# Design review: an antibody Fv against a DUF736 domain-containing protein

Target, a DUF736 domain-containing protein: MANQPIYKADIQIPADVFKEAKEAGPNDKGLYTITASFWNNDRRQNERQPNYTGQVQVKGKRDGAKGYCSMWDNSGGTPAAVGASSASSEVPF

Starting heavy and light variable domains: VH: EVKLVESGGGLVKPGGSLKLSCTASGITISKYEMSWVRQIPEKRLEWVASITPNDNEIYPDSVKGRFTISRDNVRNILYLQMSSLRSEDTALYYCARDDKLDYWGQGTLVTVSS VL: DIVMTQAAFSNPVTLGTSASISCRSTKSVDDPDDWNYLYWYLQKPGQSPQLLIYQITNRFSGVPDRFSSSGSGTDFTLRISRVEAEDVGVYYCAQEYRMLYTFGGGTKLEIK

The predicted pose of the binder on its target:
Amino acid sequence: MANQPIYKADIQIPADVFKEAKEAGPNDKGLYTITASFWNNDRRQNERQPNYTGQVQVKGKRDGAKGYCSMWDNSGGTPAAVGASSASSEVPF
Amino acid sequence: EVKLVESGGGLVKPGGSLKLSCTASGITISKYEMSWVRQIPEKRLEWVASITPNDNEIYPDSVKGRFTISRDNVRNILYLQMSSLRSEDTALYYCARDDKLDYWGQGTLVTVSS
Amino acid sequence: DIVMTQAAFSNPVTLGTSASISCRSTKSVDDPDDWNYLYWYLQKPGQSPQLLIYQITNRFSGVPDRFSSSGSGTDFTLRISRVEAEDVGVYYCAQEYRMLYTFGGGTKLEIK
């Protein structure tokens, strides 16, 4: 598993979030900023469900349109990664 | 325009199971966060499940492991599968659309009684 | 664990005058980097809840401008100017925190 990603995330960005990012304009380096926030999925019931879930918005636009995000932790797939017990590195697609 | 119609409520014994349906028209439910919210008569509202457009399921601790939210995108129907029912699950169950819960159905009554 | 607190009854109001309904949360909404939202709903007698206010101050489509909402941190107020008979019902505040919803106990608006 030497070259597997440690984490994998799916980030769903609705068209309205892109529109709002464009309206906010780029920063001084010509970049647009969209924030994806993840927190623990404490209600995870099986290994196909993500370890983390969250939401997506234009940075600082509290009342704006929302996207959704999910992230899987693949770091438990190698025994050397954490020095504890081996854990599944299965990546749900 | 937007309509949500719940069905499948009824009388069930403690420990039993029941599957609720919410038939939607005027929207495509797979594009919205969809939720179930229940109300004990003359008491407060309690959120019990949500499903996101990217298929994340979210539950409060009070129903975790007993309730499952799902949807049929072809028929445009939201579901709530309830199991291990208890008397405290007796309530009127609404489905609601979006993160702000902007449209609600009329509710379907679930009674859990011996 | 978030707790939303509302008084069970408003002070009775005369038709055409103003009413205020208070809501307090144990979780502040002031952190701009947190996913935390406040809502107001009305449940008229015999009806399902209907959205009035989202994200603290925004009126939902079709809600009359005599409804307004204010507040910050943990304290929020819904104000109804020129109360009408159709405004009778129970008013709920709710907080969505990281996709978890908590409703207040509801405040019954009384007209006298």

The site combines a strand surface, including target W39, Q55, Q57 and Y68 to S70, with loops carrying target R43, R62, D63 and K66. In the starting design, heavy CDR-H2 meets target Y68 and S70, light W35 and M99 lie on the strands, and heavy D99 and light E96 form salt bridges with target K66.

All structures and binding outcomes here are computed predictions, not measurements. Numbering runs sequentially along each chain and follows no antibody scheme. Each trial modifies the template, meaning the best design so far, and is compared with it.

## Trial 1: heavy T52S and D99Y, light E96N

Once these substitutions are in the sequence, affinity is predicted to be far lower. In the template, heavy T52 rests against target Y68, while heavy D99 and light E96 pair with target K66. The variant yields no reliable bound structure, so its contacts are unknown. Removing these acids together may leave the lysine poorly accommodated. The starting design remains the template.

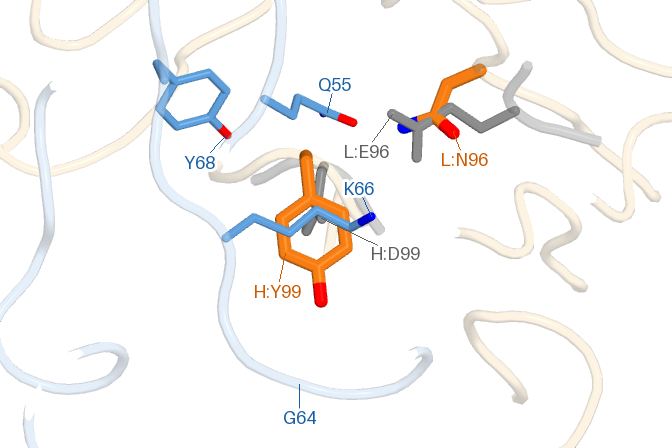
Heavy D99Y and light E96N, with old side chains in gray, new ones in orange, and target Q55, G64, K66 and Y68 in blue. Throughout, dashed lines are the polar contacts of just the one model drawn; the text goes by what most predictions agree on, which may be fewer bonds.

## Trial 2: heavy Y59P, light L100G

In this variant, modelled recognition of the target is far poorer than in the template. Heavy Y59 in CDR-H2 originally hydrogen-bonds to target R43 through its backbone, and light L100 in CDR-L3 grazes the same arginine. The variant cannot be placed on the target with confidence. Proline constrains a backbone and glycine loosens one, so either could disturb the local structure. Neither is kept.

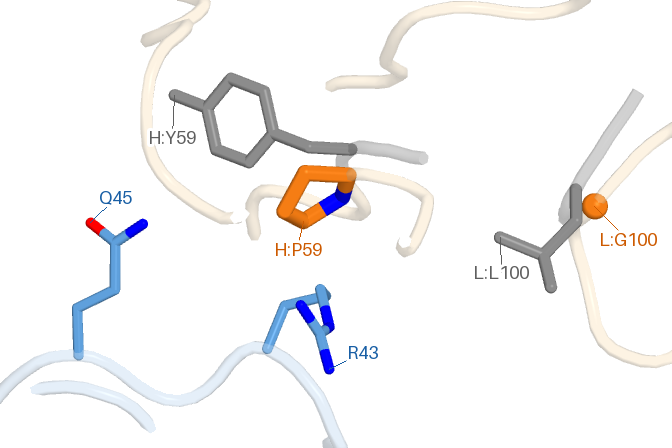
Heavy Y59P and light L100G beside target R43 and Q45.

## Trial 3: heavy N54Q, light E96Y

With these substitutions, the computed association with the target improves. Heavy N54 in CDR-H2 touches target Y68 and hydrogen-bonds to S70. Glutamine, one methylene longer, retains those interactions, adds hydrogen bonds to the target backbone at D10, Y68, C69 and S70, and lies against target Q12 and C69. Its extra reach plausibly lets the amide satisfy exposed backbone groups on these strands.

In CDR-L3, light Y96 trades the salt bridge with target K66 for a hydrogen bond to target Q55. Light Q55 also gains contact with target R62. The credit cannot be divided between the substitutions, and both enter the template.

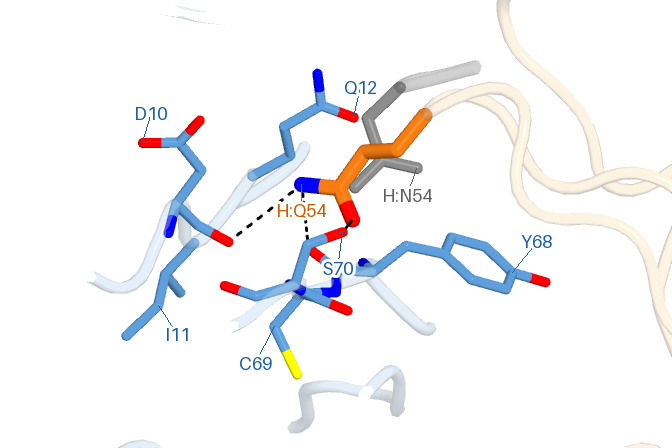
Heavy N54Q with target D10 to Q12 and Y68 to S70.

## Trial 4: heavy Q54D, light V29I and Y96E

Judged against the template, this set confers greatly diminished predicted binding. Heavy D54 still reaches target Q12 and S70 but loses the hydrogen bonds to the target backbone, as might be expected of a shorter side chain with no donor group. Light E96 recovers the salt bridge to target K66 while still bonding to target Q55, and light I29 preserves valine's backbone bond to target R62. Heavy Q54D is the likeliest cause, though it is not isolated. The template stands.

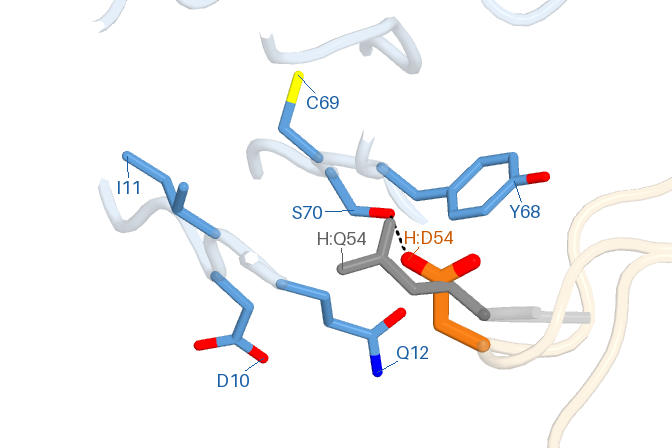
Heavy Q54D with target D10 to Q12 and Y68 to S70.

## Trial 5: light D30E and N58R

This pair is expected to leave the binder holding the target less tightly. In CDR-L2, light R58 replaces asparagine's hydrogen bond to target D63 with a salt bridge and packing, while light E30 gives up a marginal contact with target R62. Elsewhere, light W35 shifts from target V56 and Q57 toward G54, and light Y37 loses its hydrogen bond to target Q57. The new charge pair may not repay that disturbance of CDR-L1. Both substitutions are dropped.

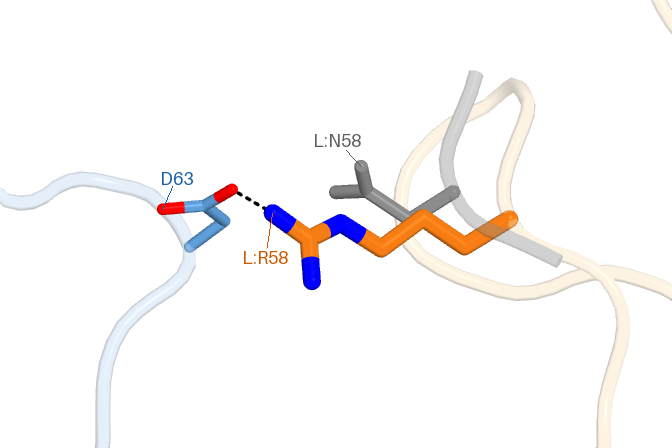
Light N58R beside target D63.

## Trial 6: heavy E57T, light Y96E

Predicted affinity for this pair is compromised. Heavy E57 in CDR-H2 forms a salt bridge with target R43, which the short, neutral threonine hardly reaches. Light E96 exchanges tyrosine's hydrogen bond to target Q55 for a salt bridge with target K66, and light M99 comes away from target W39 and Y68. Heavy D61 picks up a salt bridge to target R43, but the new charge pairs apparently do not offset the losses. The template is unchanged.

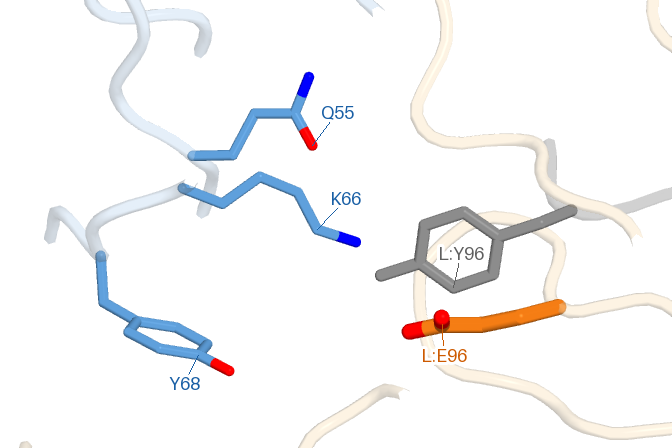
Light Y96E with target Q55, K66 and Y68.

## Trial 7: heavy D98G, light D34E and Y54H

Once these substitutions are in place, affinity is predicted to be higher. The contacts do not explain why. Neither heavy position 98 in CDR-H3 nor light position 34 in CDR-L1 steadily engages the target, before or after, and light framework position 54 only brushes target D63 with either ring. Heavy K100 even comes near the like-charged target K66. Glycine might let CDR-H3 settle differently, but that is conjecture. All three substitutions are carried forward.

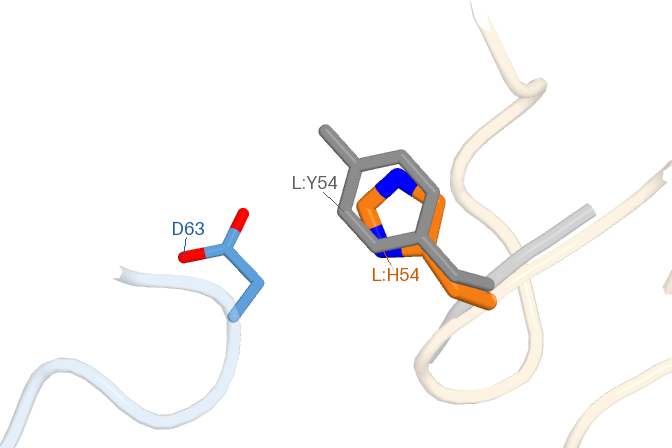
Light Y54H beside target D63.

## Trial 8: heavy Y59G, light E34D

In this variant, computed recognition of the target is improved over the template. Heavy Y59 lies against target R43. With the ring gone, the backbones of heavy G59 and P60 hydrogen-bond to that arginine, and heavy E57 packs beside it. Heavy N56 also reaches target P50, suggesting a closer fit along CDR-H2, although heavy Q54 loses touch with target Q12 and light Y37 with target R62.

Light E34D restores the starting residue and still makes no lasting contact. The contacts point to the glycine without isolating it, and both substitutions join the template.

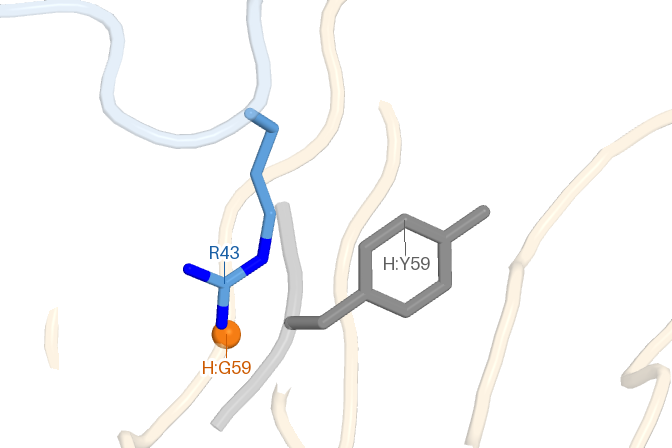
Heavy Y59G beside target R43.

## Trial 9: heavy P53G and E57N, light Y37L

With this set, the modelled association deteriorates sharply. Light Y37 in CDR-L1 hydrogen-bonds to target Q57 and lies along target K66. Leucine, lacking both hydroxyl and ring, touches target R62 instead. Heavy G53 gains a backbone bond to target Q12 but surrenders proline's packing against target Q12 and Y68, and heavy N57 largely withdraws from target R43. Any of these losses could contribute, and the template is retained.

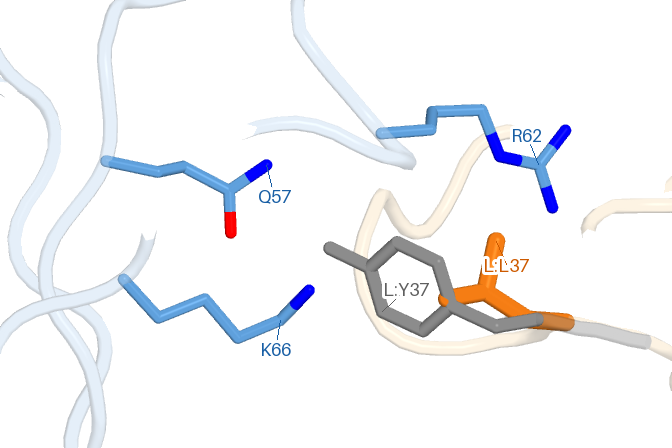
Light Y37L with target Q57, R62 and K66.

## Trial 10: light D33S and M99Q

Judged against the template, this pair confers diminished predicted binding. Light M99 in CDR-L3 spreads across target W39, G54, Q55 and Y68. Glutamine keeps only the contact with target W39 and adds a hydrogen bond to target T53. A polar amide probably suits this partly aromatic patch less well than methionine does. Light S33 also loses aspartate's hydrogen bond to the backbone of target G60, so the cost may be shared. Neither is adopted.

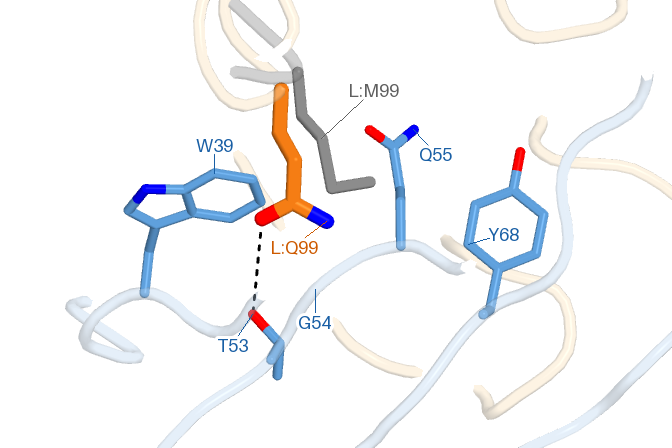
Light M99Q with target W39, T53, G54, Q55 and Y68.

## Trial 11: heavy Q54I, N56G and G59S

These CDR-H2 substitutions are expected to leave the binder attached far less tightly. Heavy I54 covers target D10 and Y68 to S70, with a bond from its own backbone to target S70, but its hydrocarbon side chain cannot reproduce glutamine's hydrogen bonds. Heavy G56 loses asparagine's bond to target S70 and most contact with target P50 and T53. Heavy S59 loses the backbone bond to target R43. Packing seems a poor replacement for this loop's polar contacts, and the template stays.

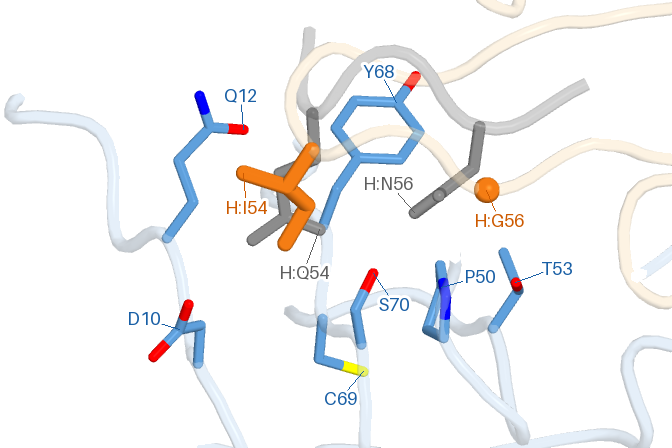
Heavy Q54I and N56G with target D10, Q12, P50, T53 and Y68 to S70.

## Trial 12: heavy D99E, light Y39F

Predicted affinity for this pair is essentially unaltered. Heavy E99 in CDR-H3 stays against target K66 but lacks aspartate's salt bridge, and light F39 loses a faint contact with the same lysine. Meanwhile, heavy K100 moves away from target K66, light W35 gains contact with it, and light Y37 bonds to the backbone of target R62. The salt bridge thus appears dispensable when other contacts compensate. The template keeps heavy D99 and light Y39.

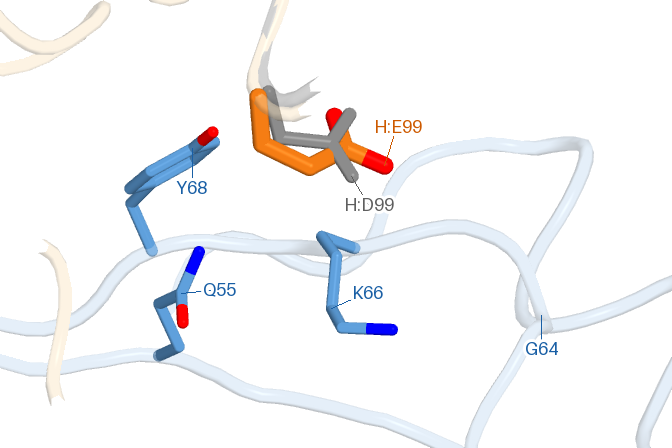
Heavy D99E with target Q55, G64, K66 and Y68.

## Trial 13: heavy P53A and D99N, light Y96D

Once these substitutions are made, affinity is predicted to be much lower. In the template, heavy P53 rests on target Q12 and Y68, heavy D99 pairs with target K66, and light Y96 touches that lysine while bonding to target Q55. No dependable complex emerges for the variant, so the cause is uncertain. An acid at light position 96 does not rescue the combination, which is set aside.

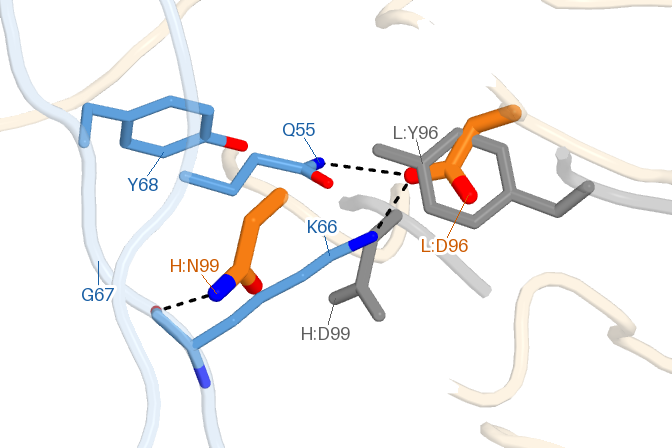
Heavy D99N and light Y96D with target Q55 and K66 to Y68.

## Trial 14: heavy G59R and D99F

In this variant, modelled recognition is poorer than in the template. Heavy F99 still lies against target K66 but cannot pair with its charge. Heavy R59 only skims target R43, and the backbone bonds from heavy positions 59 and 60 to that residue disappear. A bulky, positive side chain is plausibly ill suited beside an arginine, though either substitution could carry the cost. Neither is retained.

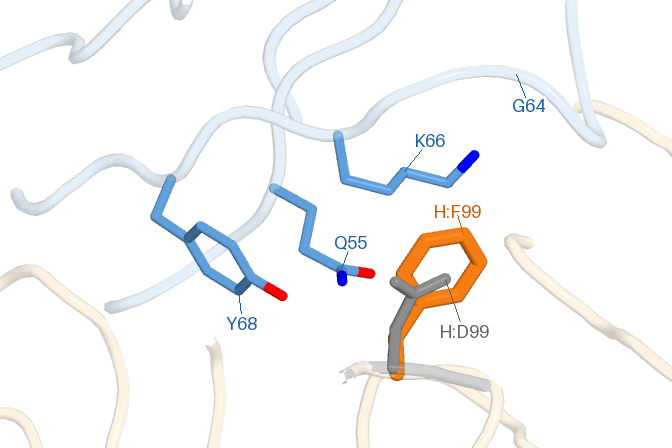
Heavy D99F with target Q55, G64, K66 and Y68.

## Trial 15: heavy T52A and G59S, light P32A

With this set, the computed association weakens. Heavy A52 maintains threonine's contact with target Y68. Heavy S59 hydrogen-bonds to target R43, but the backbone bonds from heavy positions 59 and 60 are lost. In CDR-L1, light A32 gives up proline's packing against target R62, although the backbone of light D30 gains a bond there. The fit around either arginine may be responsible. The template is kept.

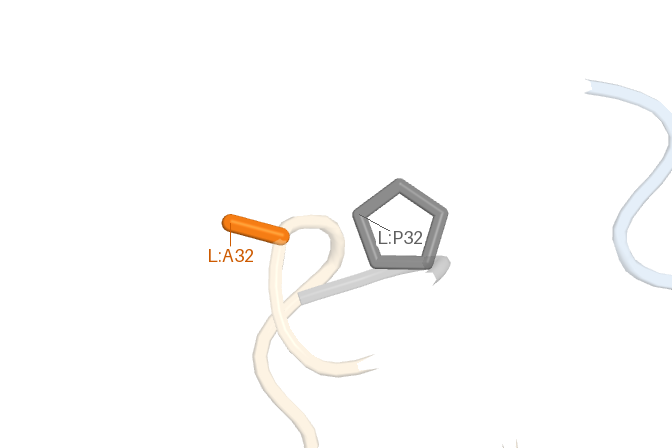
Light P32A, with the old binder laid onto the new pose and no target residue close enough to be drawn.

## Trial 16: heavy P53L, light Y37F and H54N

Judged against the template, these substitutions confer greatly diminished predicted binding. Without its hydroxyl, light F37 loses the bond to target Q57 and moves from target K66 to R62, as leucine does in trial 9. A ring alone therefore seems insufficient. Light H54, which in this template hydrogen-bonds to and packs against target D63, becomes an asparagine that scarcely reaches it. Heavy L53 keeps proline's partners, but neighbouring heavy Q54 loses its bond to the backbone of target Y68. None is carried forward.

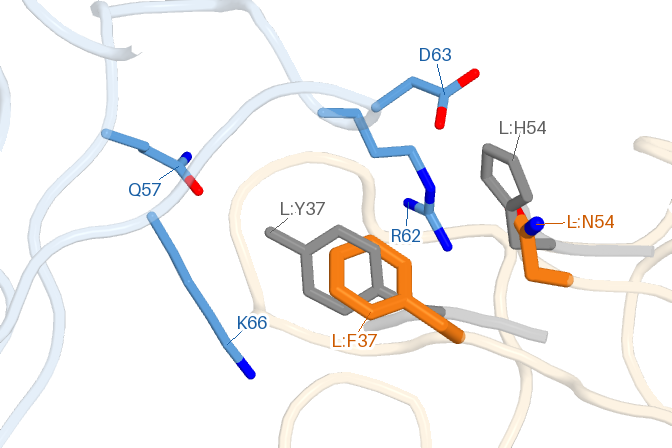
Light Y37F and H54N with target Q57, R62, D63 and K66.

## Trial 17: heavy E33L and T52V, light W35F

This combination is expected to leave the binder gripping the target less tightly. Light W35 in CDR-L1 hydrogen-bonds to target S37 and spans target S37, W39 and Q55 to Q57. Phenylalanine, smaller and without the indole NH, retains only the packing against target S37 and W39. Heavy L33 and V52 still touch target Y68, but the hydrogen bond from heavy E33 is gone, and heavy Q54 loses its bonds to the backbone of target D10 and C69. Losses on both chains probably contribute, and the template stands.

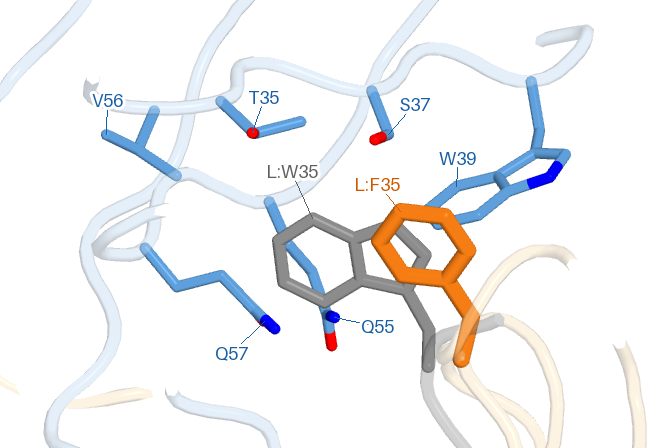
Light W35F with target T35, S37, W39 and Q55 to Q57.

## The resulting design

The best design overall comes from trial 8: VH: EVKLVESGGGLVKPGGSLKLSCTASGITISKYEMSWVRQIPEKRLEWVASITPQDNEIGPDSVKGRFTISRDNVRNILYLQMSSLRSEDTALYYCARGDKLDYWGQGTLVTVSS VL: DIVMTQAAFSNPVTLGTSASISCRSTKSVDDPDDWNYLYWYLQKPGQSPQLLIHQITNRFSGVPDRFSSSGSGTDFTLRISRVEAEDVGVYYCAQYYRMLYTFGGGTKLEIK

It differs from the start by heavy N54Q, Y59G and D98G and light Y54H and E96Y. Its predicted binding is far better than that of the starting design, and its interface is modelled with confidence.

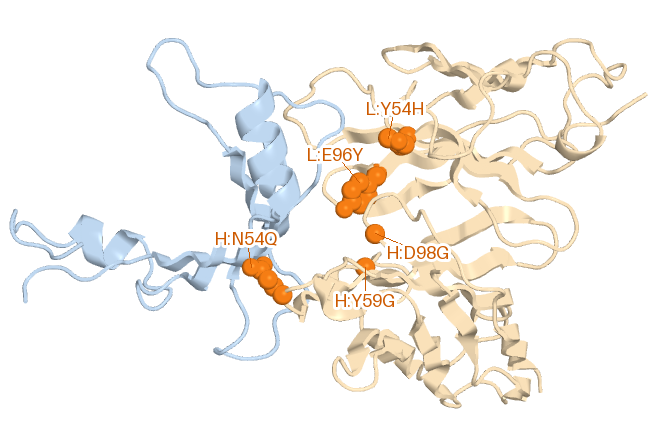
The whole final complex, with the target in pale blue, the binder in pale orange and the side chains that differ from the start as orange spheres.

## What this target wants from a binder

Every trial combines substitutions, so preferences at single positions are inferences. Along the strands, the predictions favor polar side chains with the reach to hydrogen-bond: glutamine at heavy 54 for the target backbone at D10 and Y68 to S70, asparagine at heavy 56 for target S70, and tyrosines at light 37 and 96 for target Q57 and Q55. They also favor broad, largely nonpolar cover around target W39 and Y68, supplied by light W35 and M99 and heavy P53.

At the loops, they favor glycine at heavy 59, where the binder's backbone meets target R43, an acid at heavy 99 beside target K66, and hydrogen-bonding residues such as light H54 and N58 at target D63. Heavy G98 belongs to a favored combination but has no evident contact role.

The predictions argue against removing the amide at heavy 54, the hydroxyl at light 37 or the indole at light 35, and against replacing heavy G59 with serine or arginine. Variants that gain a salt bridge at light 58 or 96 while losing hydrogen bonds and packing on the strands are also predicted to bind less well.